Side-chain replacements in a minibinder for 3-dehydroquinate dehydratase

Target, 3-dehydroquinate dehydratase from Pseudomonadota: MSKPIYVLNGPNLNLLGEREPEIYGYDTLADIEVRCAARAAQAGMTIDFRQTNFEGEIVEAVHEARRKACGIVINPAGLSFFSVSLLDALKSFAGPKVEVHLTNIHQREPLYHHSLISKTAHAVIAGAGAFGYEIAIDALVHRLVAKAA

Starting binder, 72 residues: QKYYLVIITFFEDDPSEEGNPIEAILYDDKNNVLASASVRFKKGSEINSKVDAAIKKLEKIYPAASEALGFN

Predicted starting complex, target first:
């Protein structure tokens, strides 16, 4: 149980806490990283926490995860709704995957109702803001422990 | 009073005949659970209609929440 959980963050999430905080919350991505690390540590796990605005970079991070990660928590941001490349990359990762959205995407425009990534995710968590990452880590750890038993 | 809604969609390895659960969970601003409701959805069904059903169940349990969450 030494491999980290990869926590991957898509485009524009580097602006959390600055952009539309009344919608996305006041936590910065750095605040979220601290919360994720703390929650994972309570379960004896470590994280590798990344953000990129570039589709290819997150695809490469998923490829790396195939060798280095025990599971993936991913907030794909806008990539959720169109990136077949990210979907196909995530399908190549055999471990558990949990998708996170800060807002309740089901209450937004129809474009946001159907994430492509959910086709390969083991759970999708929407609407919890920053807390959603902690829920996602719990869900991922639970699945990892259940498989090891 | 501030509430937020969490939707969790599960994709179980061996789902029941009724399908996978969707849970709608209502939290207060201190992350206490105020109410929760679930429905199930089958692969290929309209997820958003099932999310709406879970929210409607939740509103029956905790009616004050619908206005505050911006379901309007």
């Amino acid at each position: 149980m030494s491999k980290p959980i990869y926590v991957l963050n898509g485009p524009n999430l580097n602006l959390l806490g600055e952009r539309e905080p009344e919608i996305y919350g006041y936590d910065t991505l750095a605040d979220i990283e601290v919360r994720c690390a703390a929650r994972a540590a309570q379960a004896g796990m470590t994280i590798d926490f990344r953000q990129t605005n570039f589709e290819g970079e997150i695809v490469e991070a998923v490829h790396e995860a195939r060798r280095k990660a025990c599971g993936i928590v991913i907030n794909p941001a806008g990539l959720s709704f169109f990136s077949v490349s990210l979907l196909d990359a995530l399908k190549s990762f055999a471990g558990p995957k949990v998708e996170v959205h800060l807002t309740n995407i089901h209450q937004r425009e129809p474009l946001y109702h159907h994430s492509l990534i959910s086709k390969t995710a083991h759970a999708v968590i929407a609407g919890a803001g920053a807390f959603g990452y902690e829920i996602a880590i719990d869900a991922l750890v639970h699945r990892l422990v259940a498989k090891a038993a | 009073q501030k509430y937020y809604l969490v939707i969790i969609t599960f994709f179980e390895d061996d789902p029941s005949e009724e399908g996978n659960p969707i849970e709608a969970i209502l939290y207060d601003d201190k992350n206490n659970v105020l109410a929760s409701a679930s429905v199930r959805f089958k692969k290929g069904s309209e997820i958003n209609s099932k999310v709406d059903a879970a929210i409607k169940k939740l509103e029956k349990i905790y009616p004050a929440a619908s206005e505050a969450l911006g379901f309007n």

The target site centers on a strand, A123 to A126, and the loop residues at either end. Around it lie polar target residues such as N104, H106, Q107, H113 and K119, and a helical face carrying F131, E134, I135, A139 and R143. The binder's first strand pairs with the target strand.

All structures and outcomes here are a model's predictions, plausible but unmeasured. Each step makes replacements in the working design, the best binder so far, and is compared with it.

Step 1. Binder loop residue D13 forms a salt bridge with target R143. What does D13->W do?

Result: The variant is less likely to bind, by the model, and is dropped. It cannot be placed reliably on the target, so its contacts are unknown. Exchanging a charge partner for a bulky neutral ring is the probable cost.

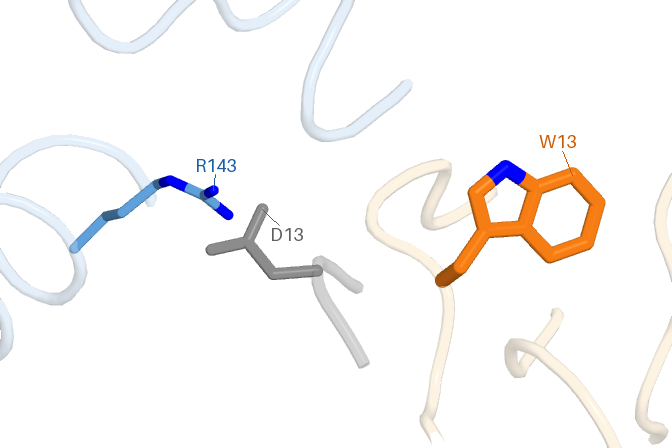
D13->W near target R143, overlaid on the earlier pose, with the old side chain gray, the new one orange and target residues blue. In every panel, a dashed line is a polar contact in that particular model; only those that persist from model to model count as bonds in the text.

Step 2. In the binder's first strand, I8 rests against target I125, while loop residue D13 pairs with target R143. How does I8->Y/D13->Y fare?

Result: This is a predicted loss, with no dependable pose. Tyrosine cannot supply the negative charge at position 13 and may crowd position 8, but the two effects cannot be separated.

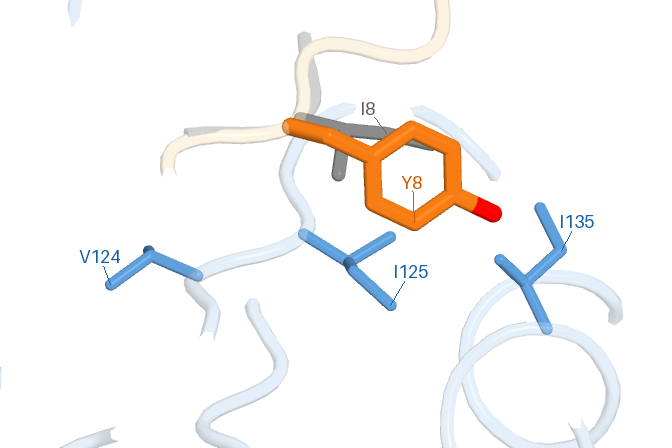
I8->Y overlaid on the earlier pose, with target V124, I125 and I135.

Step 3. Along the binder's first strand, Y4 contacts target A128 and I8 contacts target I125. What follows from Y4->S/I8->K?

Result: The variant is predicted to bind worse, and its placement is uncertain. Shrinking an aromatic residue and putting a charge against a nonpolar patch could each contribute. The starting binder remains the working design.

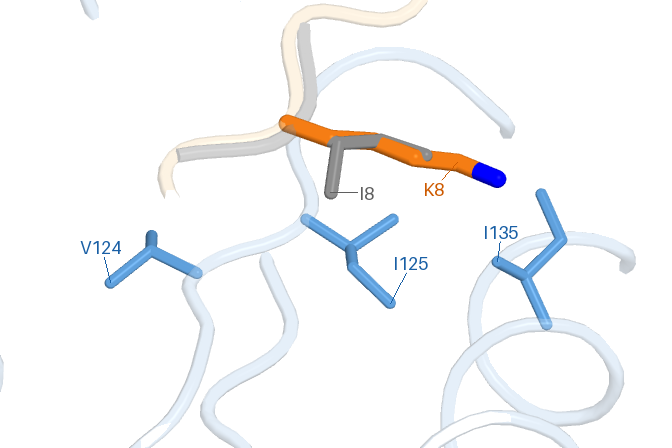
I8->K overlaid on the earlier pose, with target V124, I125 and I135.

Step 4. G44 and I55, in the binder's first helix, make no consistent contact with the target. What does G44->E/I55->K do?

Result: The pair is superior by the score and is carried forward. Binder E44 grazes target K119, and binder K55 grazes target Q107. The backbone of binder A68 gains a hydrogen bond to target Q107, while binder N48 loses one to the backbone of target H106. Long polar side chains may suit this polar surface, though neither replacement can be credited alone.

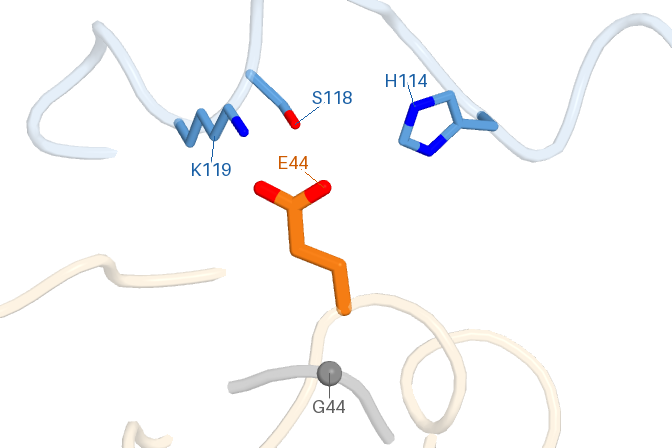
G44->E with target H114, S118 and K119, the old binder overlaid on the new pose.

Step 5. V6, in the binder's first strand, lies against target A128. How does V6->A compare?

Result: It brings a predicted gain and joins the working design. Alanine only brushes target A126 and A128, but binder Y27 now meets target I135 and binder N31 meets target F131. A smaller side chain may let these neighbors settle against the target helix.

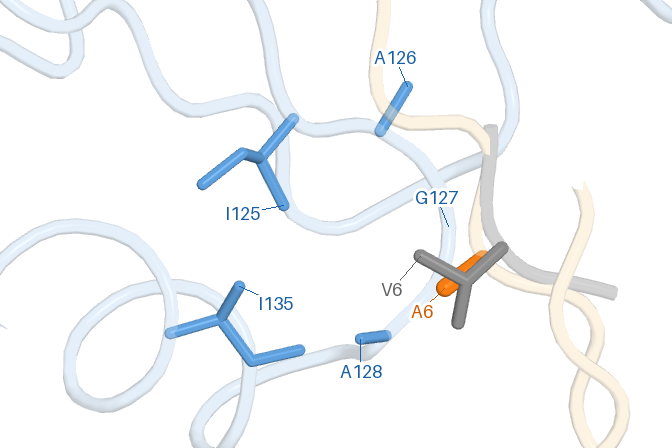
V6->A with target I125 to A128 and I135.

Step 6. N48, in the binder's first helix, hydrogen-bonds to target H106 and H113 and leans on the latter. What happens with N48->G?

Result: The variant is inferior by the score, so N48 stays. Glycine keeps no lasting target contact. The missing amide bonds probably explain the loss, and glycine may also loosen the helix.

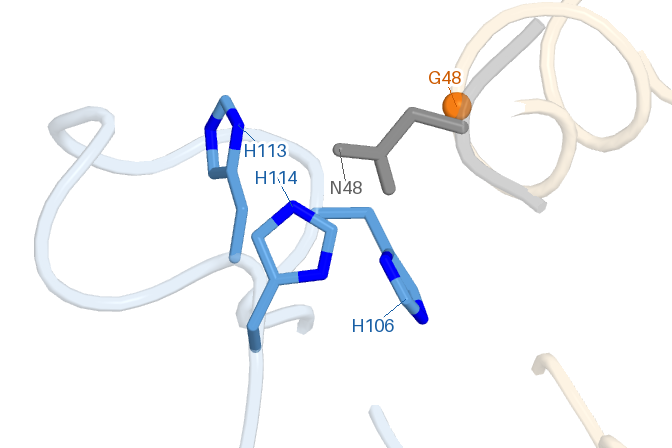
N48->G with target H106, H113 and H114.

Step 7. Binder strand residue T9 shares a backbone hydrogen bond with target V124, and binder helix residue I47 lightly touches target H106. What does T9->V/I47->N do?

Result: The variant is predicted to bind far worse and is discarded. V9 keeps the backbone bond, while N47 loses the light contact. Such small contact changes do not explain so large a loss, and the share of each replacement is unknown.

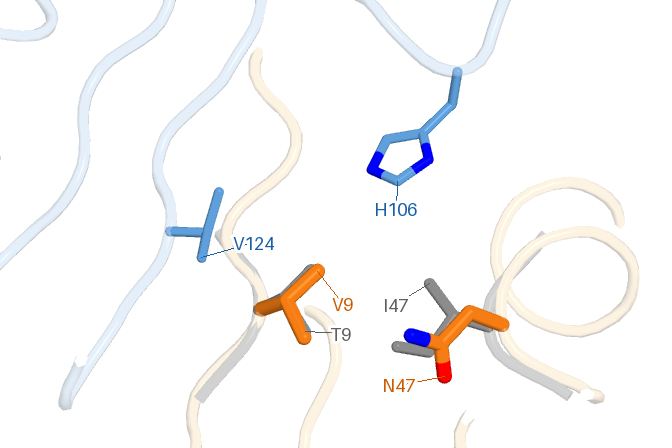
T9->V/I47->N with target H106 and V124.

Step 8. In the working design, helix residue E44 now forms a salt bridge with target K119. How does E44->L fare?

Result: Predicted binding is about the same, and E44 is retained. Leucine lies against target K119, so nonpolar contact with the lysine's long carbon chain may compensate for the lost charge pair.

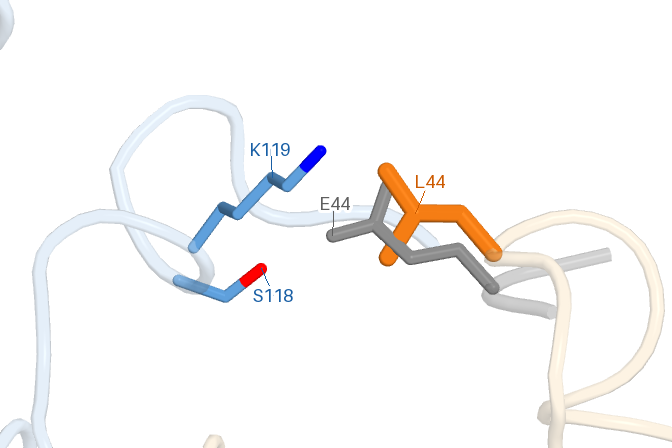
E44->L with target S118 and K119.

Step 9. Binder loop residue N31 rests on target F131. What follows from N31->K?

Result: The design is more likely to bind, by the model, and K31 is kept. Lysine preserves the contact with target F131 and adds a salt bridge to target E134. That pairing appears to outweigh both the nearby positive charge of target R35 and a lost contact between binder I7 and target H106.

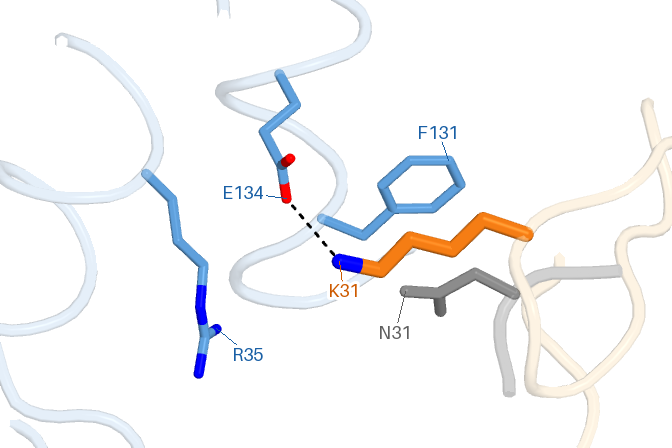
N31->K with target R35, F131 and E134.

Step 10. F10, in the binder's first strand, sits against target A123. What does F10->W do?

Result: This is a predicted gain, and W10 enters the working design. The larger ring reaches target A139 as well as A123, plausibly filling space left by these small side chains. Elsewhere, binder D13 gains a salt bridge with target K147, and binder F11 loses contact with target V124.

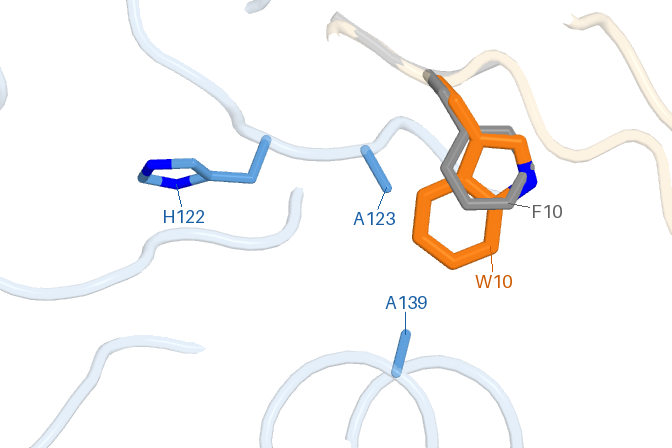
F10->W with target H122, A123 and A139.

Step 11. Binder strand residue A6 makes glancing contact with target A126, A128 and I135. How does A6->M compare?

Result: The variant is predicted to bind worse, so A6 stays. Methionine presses against target I125, A128 and I135, but the backbone hydrogen bond between binder L5 and target A128 disappears, as do the contacts of binder Y4 with target F131 and binder D13 with target K147. Since alanine also beats valine, bulk here probably hinders close pairing of the strands.

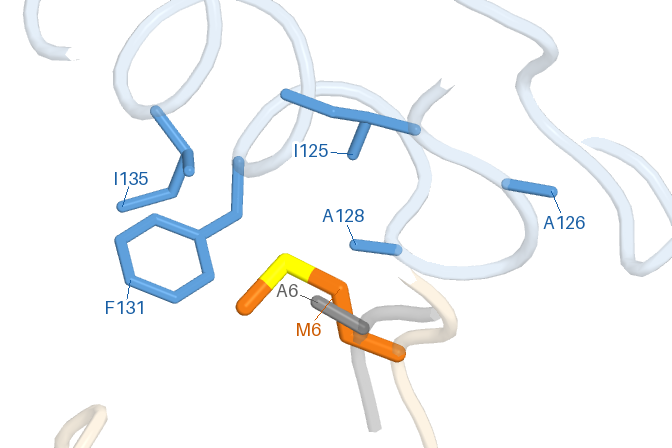
A6->M with target I125, A126, A128, F131 and I135.

Step 12. Binder loop residues D29 and L69 have no regular partner on the target. What happens with D29->A/L69->P?

Result: The variant is superior by the score and becomes the working design. A29 still has no partner, P69 just reaches target G127, and the backbone of binder G70 gains a hydrogen bond to target N104. Proline may hold its loop in a useful shape, although its effect is not isolated.

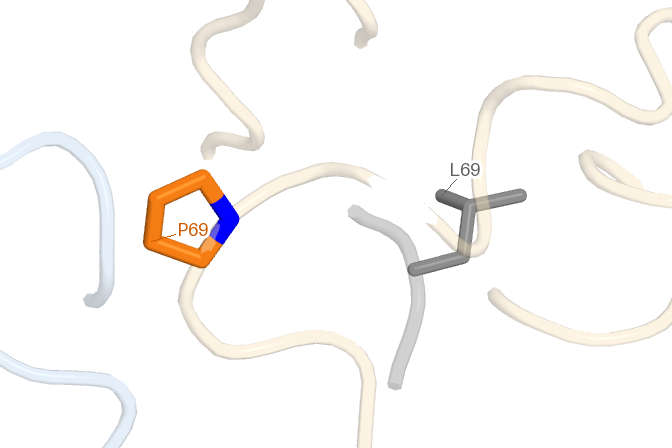
L69->P, the old binder overlaid on the new pose, with no target residue near enough to draw.

Step 13. L5, in the binder's first strand, bonds backbone to backbone with target A128. How does L5->W fare?

Result: The score is essentially level, and L5 remains. Tryptophan contacts target N104 and G127 and hydrogen-bonds to the latter's backbone, while binder G70 loses its bond to target N104. One set of contacts seems to be traded for another.

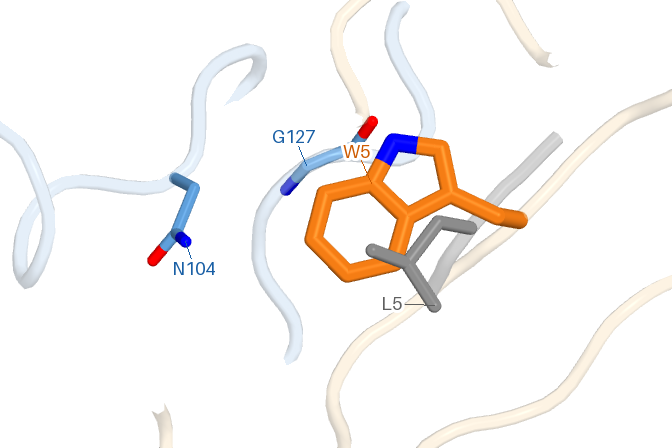
L5->W with target N104 and G127.

Step 14. Binder helix residue K55 hydrogen-bonds to target Q107. What does K55->L do?

Result: Predicted binding hardly changes, so K55 stays. Leucine skims target N104 and Q107, binder I7 gains contact with target N104, and the backbone of binder F71 bonds to target Q107. These additions may offset the loss of the lysine's bond.

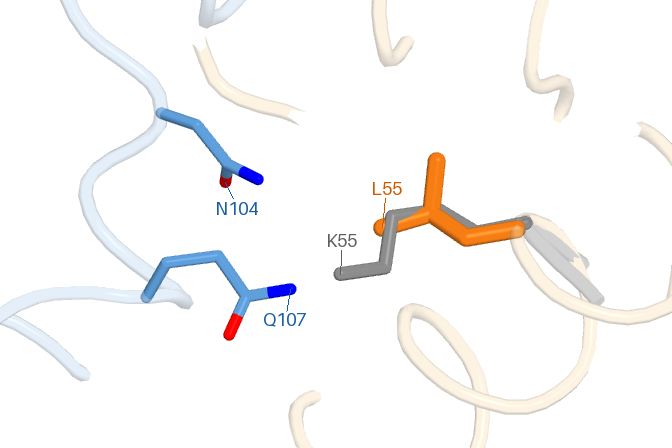
K55->L with target N104 and Q107.

Step 15. In the binder's first helix, D52 lightly touches target Q107 and K55 hydrogen-bonds to it. What follows from D52->T/K55->L?

Result: The variant roughly ties with the working design and is not adopted. T52 has no consistent target contact, L55 skims target N104 and Q107, and binder F71 again bonds to target Q107. The aspartate's light contact apparently contributes little.

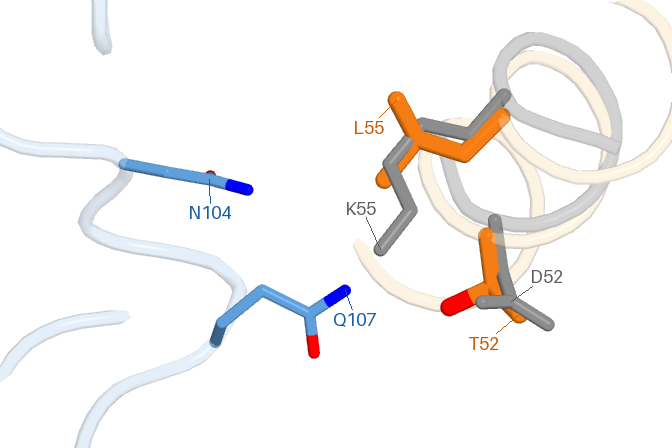
D52->T/K55->L with target N104 and Q107.

Step 16. Binder strand residue T9 meets target V124 through a backbone hydrogen bond. How does T9->I compare?

Result: It is less likely to bind, by the model, and T9 is retained. Isoleucine keeps the bond and adds packing against target V124, but binder N48 loses its bond to the backbone of target H106. Both valine and isoleucine lack threonine's hydroxyl, which may help organize this polar region.

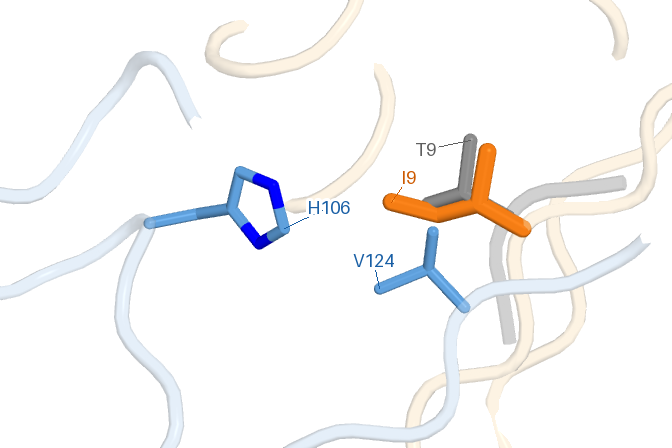
T9->I with target H106 and V124.

Step 17. Binder loop residue E12 has no lasting target contact, while helix residue K55 bonds to target Q107. What does E12->D/K55->L do?

Result: There is no clear predicted gain or loss, and neither replacement is kept. D12 also lacks a partner, L55 brushes target N104 and Q107, and the backbone of binder F71 bonds to target Q107. Shortening an acid that has no partner seems to matter little.

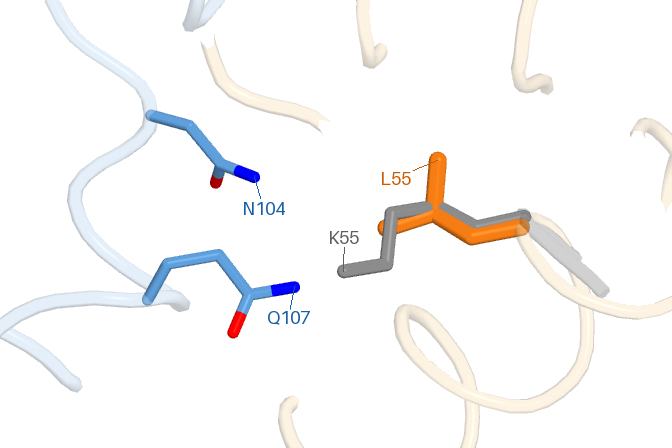
K55->L with target N104 and Q107.

Step 18. I47, in the binder's first helix, just reaches target H106. What happens with I47->F?

Result: The variant is inferior by the score, so I47 stays. Phenylalanine finds no stable target contact, binder E44 loses its salt bridge with target K119, and binder N48 loses its bond to the backbone of target H106. The ring may disturb how the helix sits.

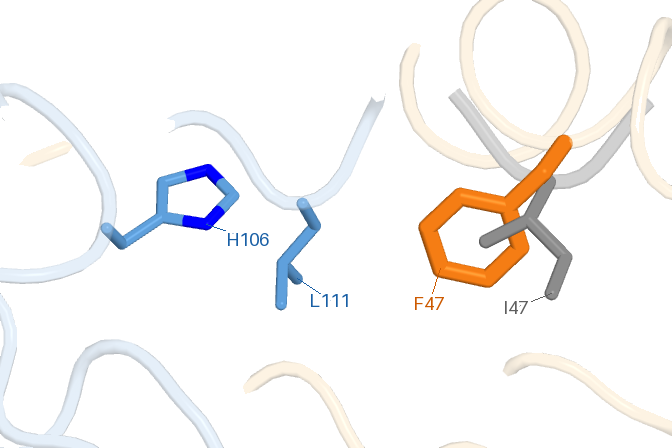
I47->F with target H106 and L111.

Step 19. Binder strand residue I8 lies against target I125, and loop residue D13 pairs with target R143. How does I8->W/D13->N fare?

Result: This is a large predicted loss, with no trustworthy pose, and the pair is dropped. Asparagine resembles aspartate in size but lacks its charge, and tryptophan may overfill position 8. Either or both could be responsible.

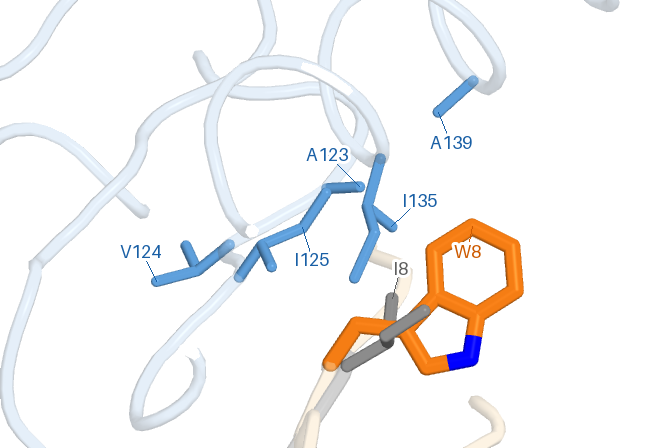
I8->W overlaid on the earlier pose, with target A123 to I125, I135 and A139.

The best design overall is the working design from step 12, carrying V6->A/F10->W/D29->A/N31->K/G44->E/I55->K/L69->P. It is predicted to bind far better than the start, and its interface is modelled with confidence.

Final binder: QKYYLAIITWFEDDPSEEGNPIEAILYDAKKNVLASASVRFKKESEINSKVDAAKKKLEKIYPAASEAPGFN

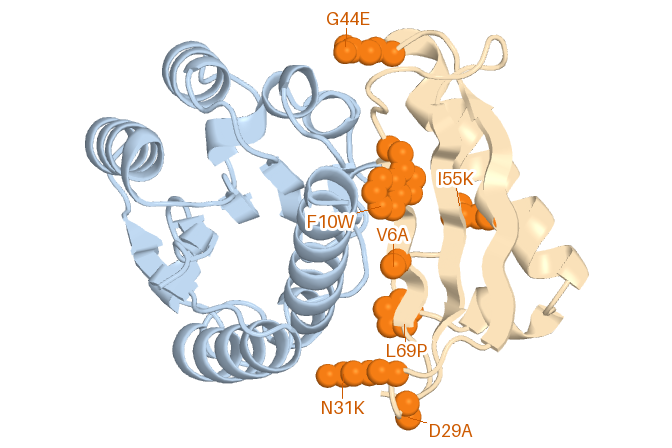
The whole final complex, with the target pale blue, the binder pale orange and side chains that differ from the start as orange spheres.

For this target, the predictions favor a closely paired strand, with binder L5, I7, T9 and F11 making backbone hydrogen bonds to target A128, A126, V124 and H122. Along that strand they prefer a small alanine at position 6, threonine at 9 and a broad tryptophan at 10. Binder I8 against target I125 is the cautious choice, although it is only ever replaced alongside another residue.

Around the strand, the predictions favor an acid at binder position 13 for target R143, a lysine at 31 for target E134, and an asparagine at 48 for target H106 and H113. The rings of binder Y4 and Y27 cover target F131. Binder positions 44 and 55 accept either their charged residue or leucine, and A29 and P69 are favored as a pair.

The predictions argue against removing the charge of binder D13 or the amide of N48, adding bulk at positions 6 or 47, and making position 9 purely nonpolar. Extra side-chain contact is not expected to help when it costs hydrogen bonds to the target's backbone.